# Designing a minibinder against the Bacillaceae transcriptional regulator Spx

Target sequence: MNQWVLYGKRGNPAFDIMKAWMVNNGMPYEGRSIYDVKRADVEQLAALAGDARKLVYPDAFSFSMINPQRQTEKGQISIIQDGNLSQEEIVDKIMDFPSLLITPLLTDGKRLIIGYDLETLVNTFRFVKVKDVTMA

Starting binder sequence: SDPDFDDDDDLANFTIEELIEYFEDALYELRNDLAYFEALAAKSGDEIVKGFIALKKKFIKRYEKILAALKRLLAQQ

All structures and outcomes described here are computational predictions, and none comes from an experiment.

## 1. Phe59→Met

What happens if a ring in the binder's second helix becomes a flexible chain? Predicted affinity decreases. Methionine is still hydrophobic, but neither the starting design nor this mutant has a reliable placement on the target, so the loss cannot be traced to a contact. The starting design remains the parent sequence.

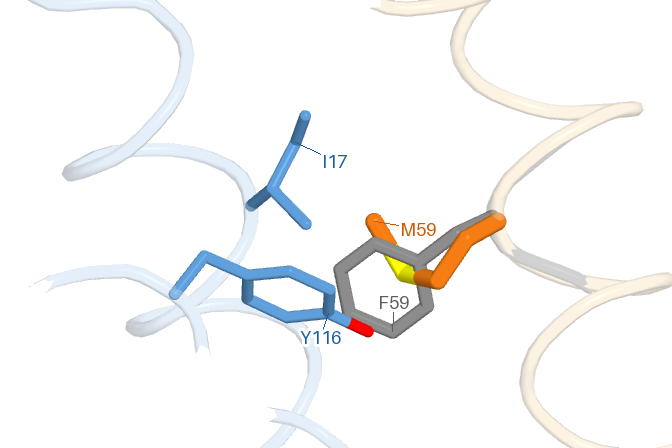
Phe59→Met near target Ile17 and Tyr116, with the old side chain in gray, the new one in orange and target residues in blue. Here and below, any dashes link polar atoms that lie close in one sampled model; some don't hold up in repeat predictions, and the text doesn't count them.

## 2. Ala54→Val

Does a slightly larger side chain in the same helix matter? The replacement is predicted to be neutral. Valine adds two methyl groups, but the binding mode stays uncertain, and the parent sequence keeps alanine.

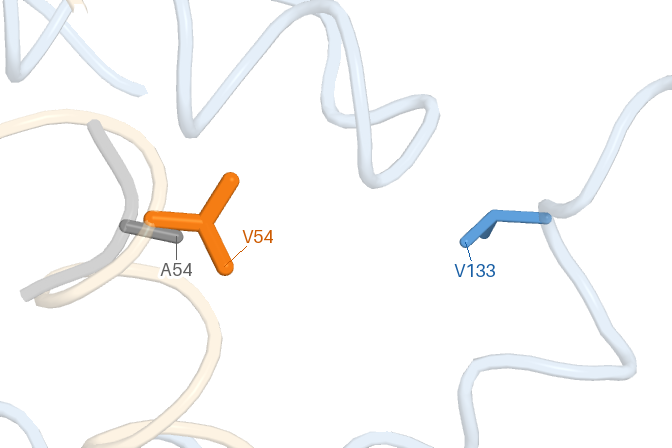
Ala54→Val near target Val133.

## 3. Phe5→Trp and Tyr63→Arg

What about a larger ring in the binder's N-terminal loop, together with a positive charge in its second helix? The pair is predicted to impair binding. Without a dependable model of the complex or separate mutants, neither replacement can be blamed, and both are dropped.

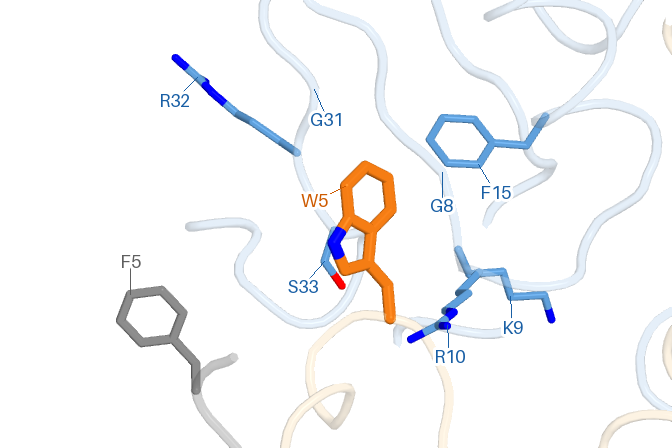
Phe5→Trp near target residues including Lys9, Arg10 and Phe15.

## 4. Phe14→Thr

Can the loop before the binder's first helix trade a ring for a small polar group? This mutant is expected to be a weaker binder. Threonine removes much hydrophobic surface, but the docking is too uncertain to show where that matters. Phe14 stays.

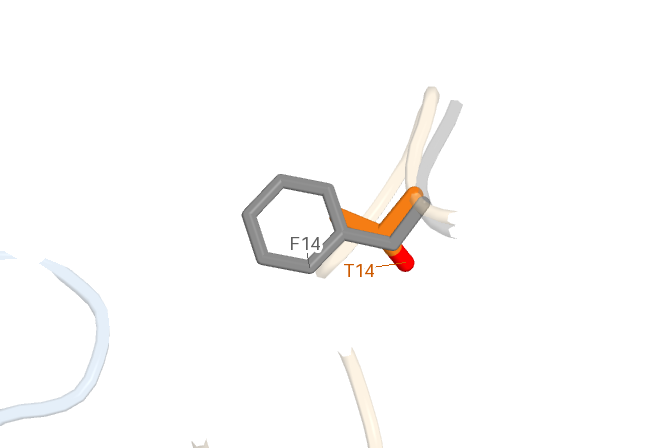
Phe14→Thr, with no target residue close enough to be drawn.

## 5. Phe52→Tyr and Tyr63→Arg

How does the second helix respond to an added hydroxyl at binder position 52, combined with arginine at 63? The combination is predicted to be deleterious and is discarded. Both unfavorable pairs so far contain Arg63, but it has not been tried alone, and there are still no trustworthy contacts to consult.

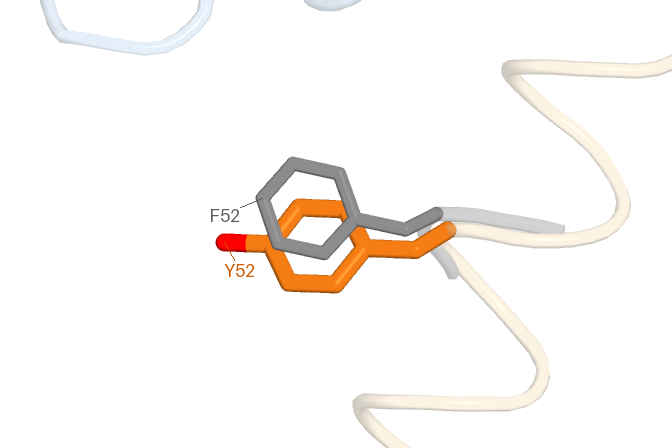
Phe52→Tyr, with no target residue near enough to appear.

## 6. Phe14→Leu

And if binder position 14 takes leucine? The replacement is predicted to be tolerated, with no clear gain, so the parent sequence is unchanged. Set beside threonine, this suggests that hydrophobic bulk matters here more than aromaticity, although the placement on the target remains unresolved.

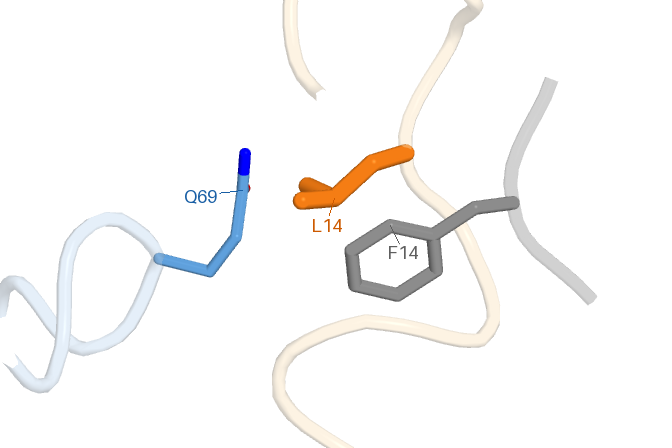
Phe14→Leu near target Gln69.

## 7. Leu55→Phe

Is an aromatic ring welcome at position 55 of the binder's second helix? It is predicted to be damaging. Phenylalanine is bulkier and more rigid than leucine and may fit less well, but no reliable structure supports that guess. Leu55 is retained.

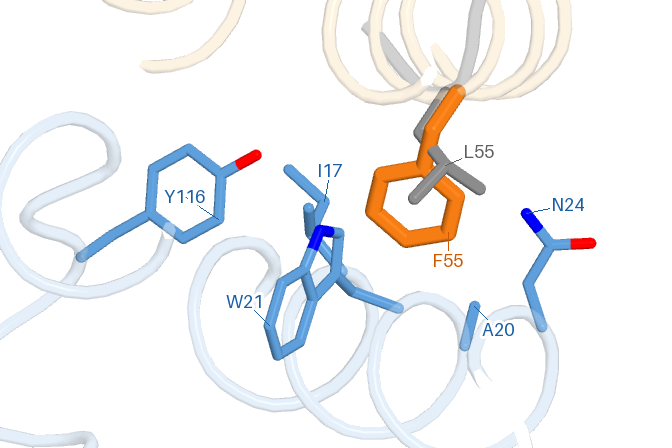
Leu55→Phe near target Ile17, Ala20, Trp21, Asn24 and Tyr116.

## 8. Asp9→Glu and Gly51→Gln

What comes of lengthening an acid in the binder's N-terminal loop while giving a glycine in its second helix a side chain? Predicted affinity increases. The complex now has a credible arrangement, in which Gln51 hydrogen-bonds to target Trp21 and Glu9 makes no consistent contact.

Glutamine also favors a helix more than glycine does, so it is the more obvious explanation, but the two replacements are not separated. Both enter the parent sequence.

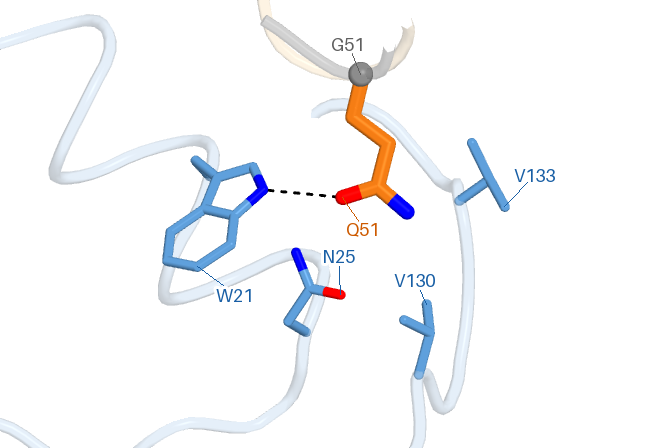
Gly51→Gln near target Trp21, Asn25, Val130 and Val133.

## 9. Leu30→Phe and Asp46→Leu

Do larger hydrophobic groups suit the binder's first helix and the loop between its helices? Together they are predicted to impair binding. In the parent sequence, Leu30 rests against target Pro13 and Asp46 against target Val122, whereas the mutant cannot be placed with confidence. Either larger group might crowd its partner, and neither is kept.

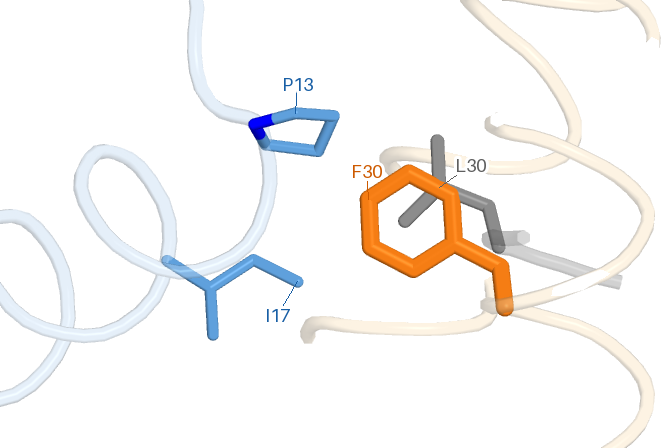
Leu30→Phe near target Pro13 and Ile17.

## 10. Leu40→His

What does a polar ring do late in the binder's first helix? Predicted affinity increases greatly. His40 lies against target Leu118, just as leucine does. The gains appear elsewhere: binder Asn32 now meets target Met65, and binder Tyr36 hydrogen-bonds to the backbone of target Tyr116.

Histidine may suit a spot beside both Leu118 and the target's acidic Glu119, letting the helix sit better, though this is an inference. His40 is carried forward.

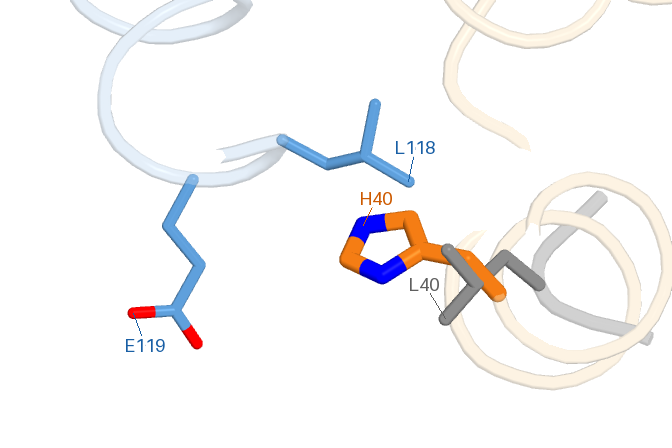
Leu40→His near target Leu118 and Glu119.

## 11. Asp46→Ser

How does a small, uncharged residue fare between the binder's helices? It is predicted to be beneficial and joins the parent sequence. Ser46 keeps aspartate's contact with target Val122, and serine may be easier to hold against that nonpolar side chain than a charge is.

The contacts themselves do not explain the gain, since the one new feature brings binder Asp8 close to target Asp36, a pairing of like charges.

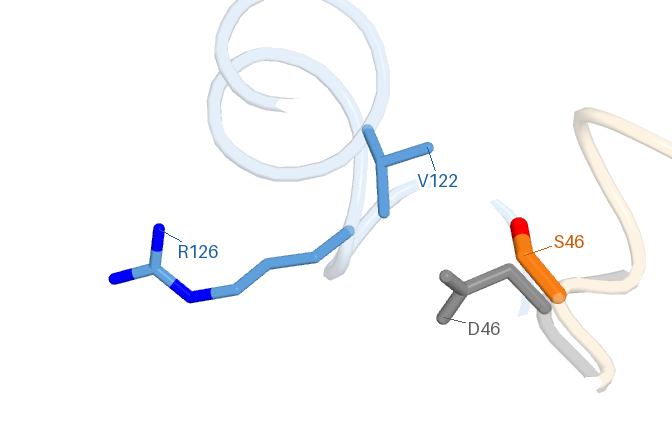
Asp46→Ser near target Val122 and Arg126.

## 12. Tyr36→Glu

Can an acid stand in for this tyrosine in the binder's first helix? Predicted affinity decreases sharply. Tyr36 packs against target Tyr116 and Leu118 and hydrogen-bonds to the Tyr116 backbone, while the mutant has no well-defined binding mode.

Charged glutamate lacks the ring and cannot normally donate a hydrogen bond, so it probably fills neither role. Tyrosine stays.

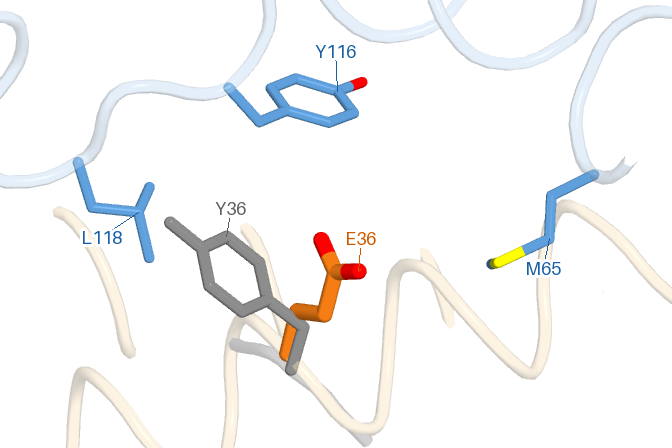
Tyr36→Glu near target Met65, Tyr116 and Leu118.

## 13. Asp7→Glu

How much can one extra methylene in the binder's N-terminal loop matter? It is predicted to be strongly deleterious. Asp7 only grazes target Tyr35 and Arg70, whereas Glu7 lies against target Lys9 and Arg10, and the binder shifts.

Binder Phe52 and Tyr63 gain contacts with target Tyr116 and Pro13, respectively, and the like-charge pairing disappears. However, binder Asp33 leaves target Tyr116, and binder Tyr36 loses its hydrogen bond. These losses along the first helix seem to outweigh the gains, and Asp7 is retained.

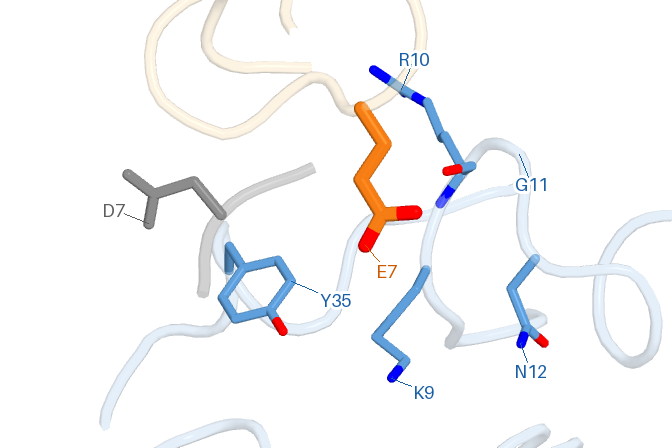
Asp7→Glu near target Lys9, Arg10, Gly11, Asn12 and Tyr35.

## 14. Glu29→His

What does histidine do at position 29 of the binder's first helix? The mutant is expected to be a much weaker binder. Glu29 hydrogen-bonds to target Asn12 and packs against target Pro13 and Ile66, while His29 contacts target Met65 instead.

The binder moves, which relieves the like-charge pairing but breaks the hydrogen bonds from binder Glu21 to target Gln69 and from binder Tyr36 to the target backbone. Glutamate's reach and carboxylate probably help hold the helix in register, and it stays.

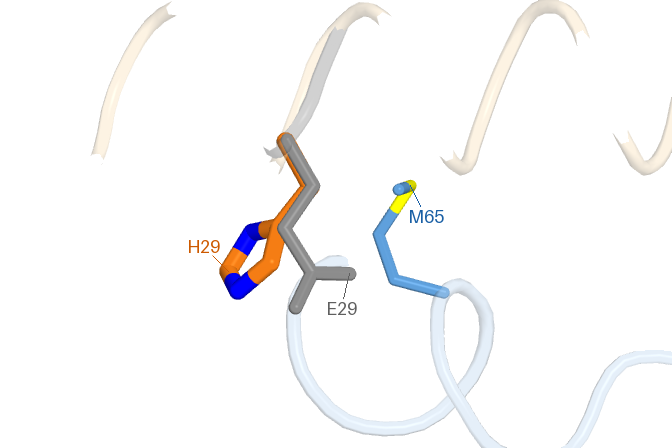
Glu29→His near target Met65.

## 15. Pro3→Tyr and Lys56→Ala

What follows from placing a ring near the binder's N-terminus and trimming a lysine in its second helix? The pair is predicted to be advantageous. Tyr3 brushes target Gln69, where proline has no lasting contact. Lys56 packs on target Ile17 and Tyr116 and hydrogen-bonds to the latter, whereas Ala56 only skims Ile17.

Elsewhere, binder Asp6 gains packing and a hydrogen bond with target Tyr35, and binder Ile48 reaches target Val122. Binder Asp8 loses hydrogen bonds to target Ser33 and the Arg10 backbone, but also moves away from target Asp36. The benefit may come from this rearrangement, though neither replacement can be credited alone. Both are carried forward.

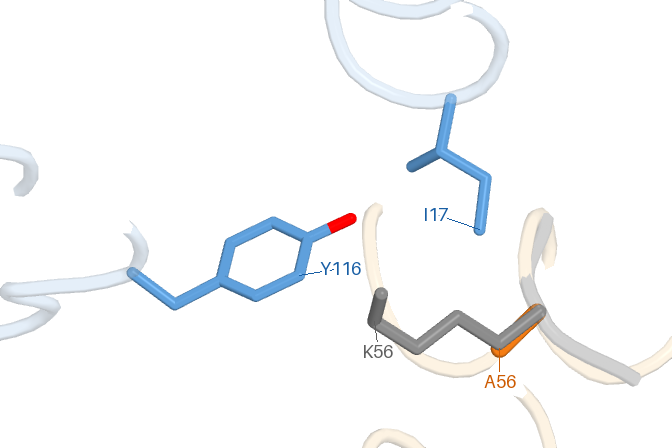
Lys56→Ala near target Ile17 and Tyr116.

## 16. Tyr3→Phe and Tyr63→Arg

What if binder position 3 loses its hydroxyl while position 63 takes arginine? The pair is predicted to be neutral. Arg63 forms a salt bridge with target Asp16, where tyrosine only grazes Gly11 and Asp16, and binder Gln51 gains contact with target Val130.

Meanwhile, Phe3 has no stable contact, binder Phe5 leaves target Gln69, and binder Asp6 loses its packing on target Lys9 and its hydrogen bond to target Tyr35. Gains and losses may cancel, and the parent sequence stands.

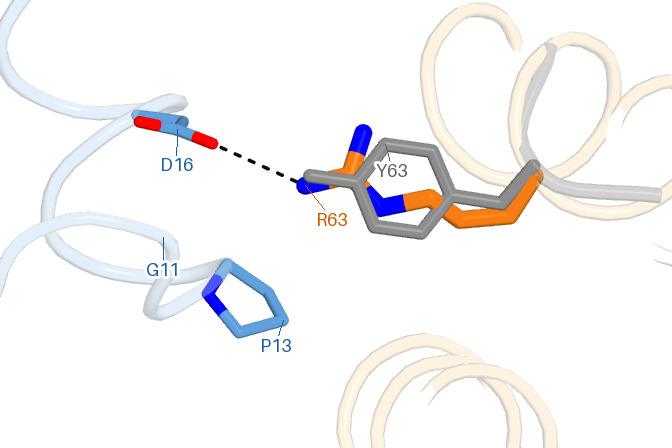
Tyr63→Arg near target Gly11, Pro13 and Asp16.

## What does Spx want from a binder?

The best design overall is mutant 15, which carries Pro3→Tyr, Asp9→Glu, Leu40→His, Asp46→Ser, Gly51→Gln and Lys56→Ala. It has a confidently modelled interface and is expected to be a much stronger binder than the starting design.

Final binder sequence: SDYDFDDDEDLANFTIEELIEYFEDALYELRNDLAYFEAHAAKSGSEIVKQFIALAKKFIKRYEKILAALKRLLAQQ

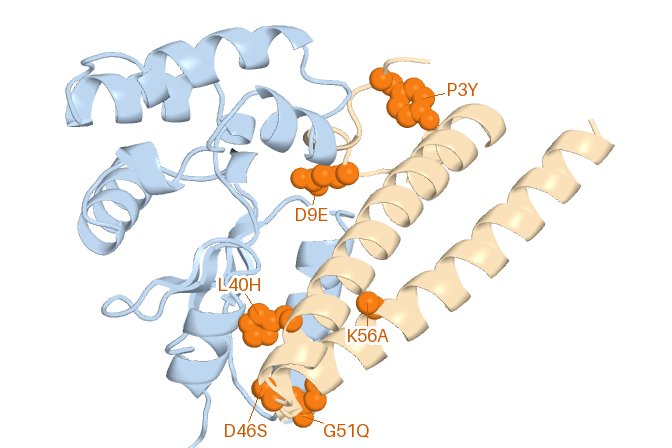
The final complex, with the target in pale blue, the binder in pale orange and side chains that differ from the start as orange spheres.

Along the binder's first helix, the predictions favor Glu29 as a hydrogen-bonding partner for target Asn12, with Ala26 and Leu30 against target Pro13. They favor the aromatic Tyr36 and Phe37 over target Tyr116 and Leu118, with histidine at position 40 beside Leu118. The hydrogen bond from Tyr36 to the target backbone appears with the largest predicted gain and is no longer seen in any of the sharp predicted losses.

On the second helix, the modelled interface is mostly hydrophobic: binder Ile48, Val49, Phe52, Leu55 and Phe59 cover a target surface that includes Ile17, Trp21, Leu118 and Val122. Binder Gln51 adds hydrogen bonds to target Trp21 and Asn25, and a small, neutral serine is favored at position 46 just before this helix. In the N-terminal loop, the binder's acidic Asp4, Asp6 and Glu9 form salt bridges with the target's basic patch of Lys9, Arg10 and Arg70.

The predictions argue most strongly against glutamate at binder positions 7 and 36 and histidine at 29. With less structural support, they also disfavor threonine at 14, phenylalanine at 55 and methionine at 59. They give little reason to pursue a new contact that comes at the cost of the first helix's hold on target Tyr116.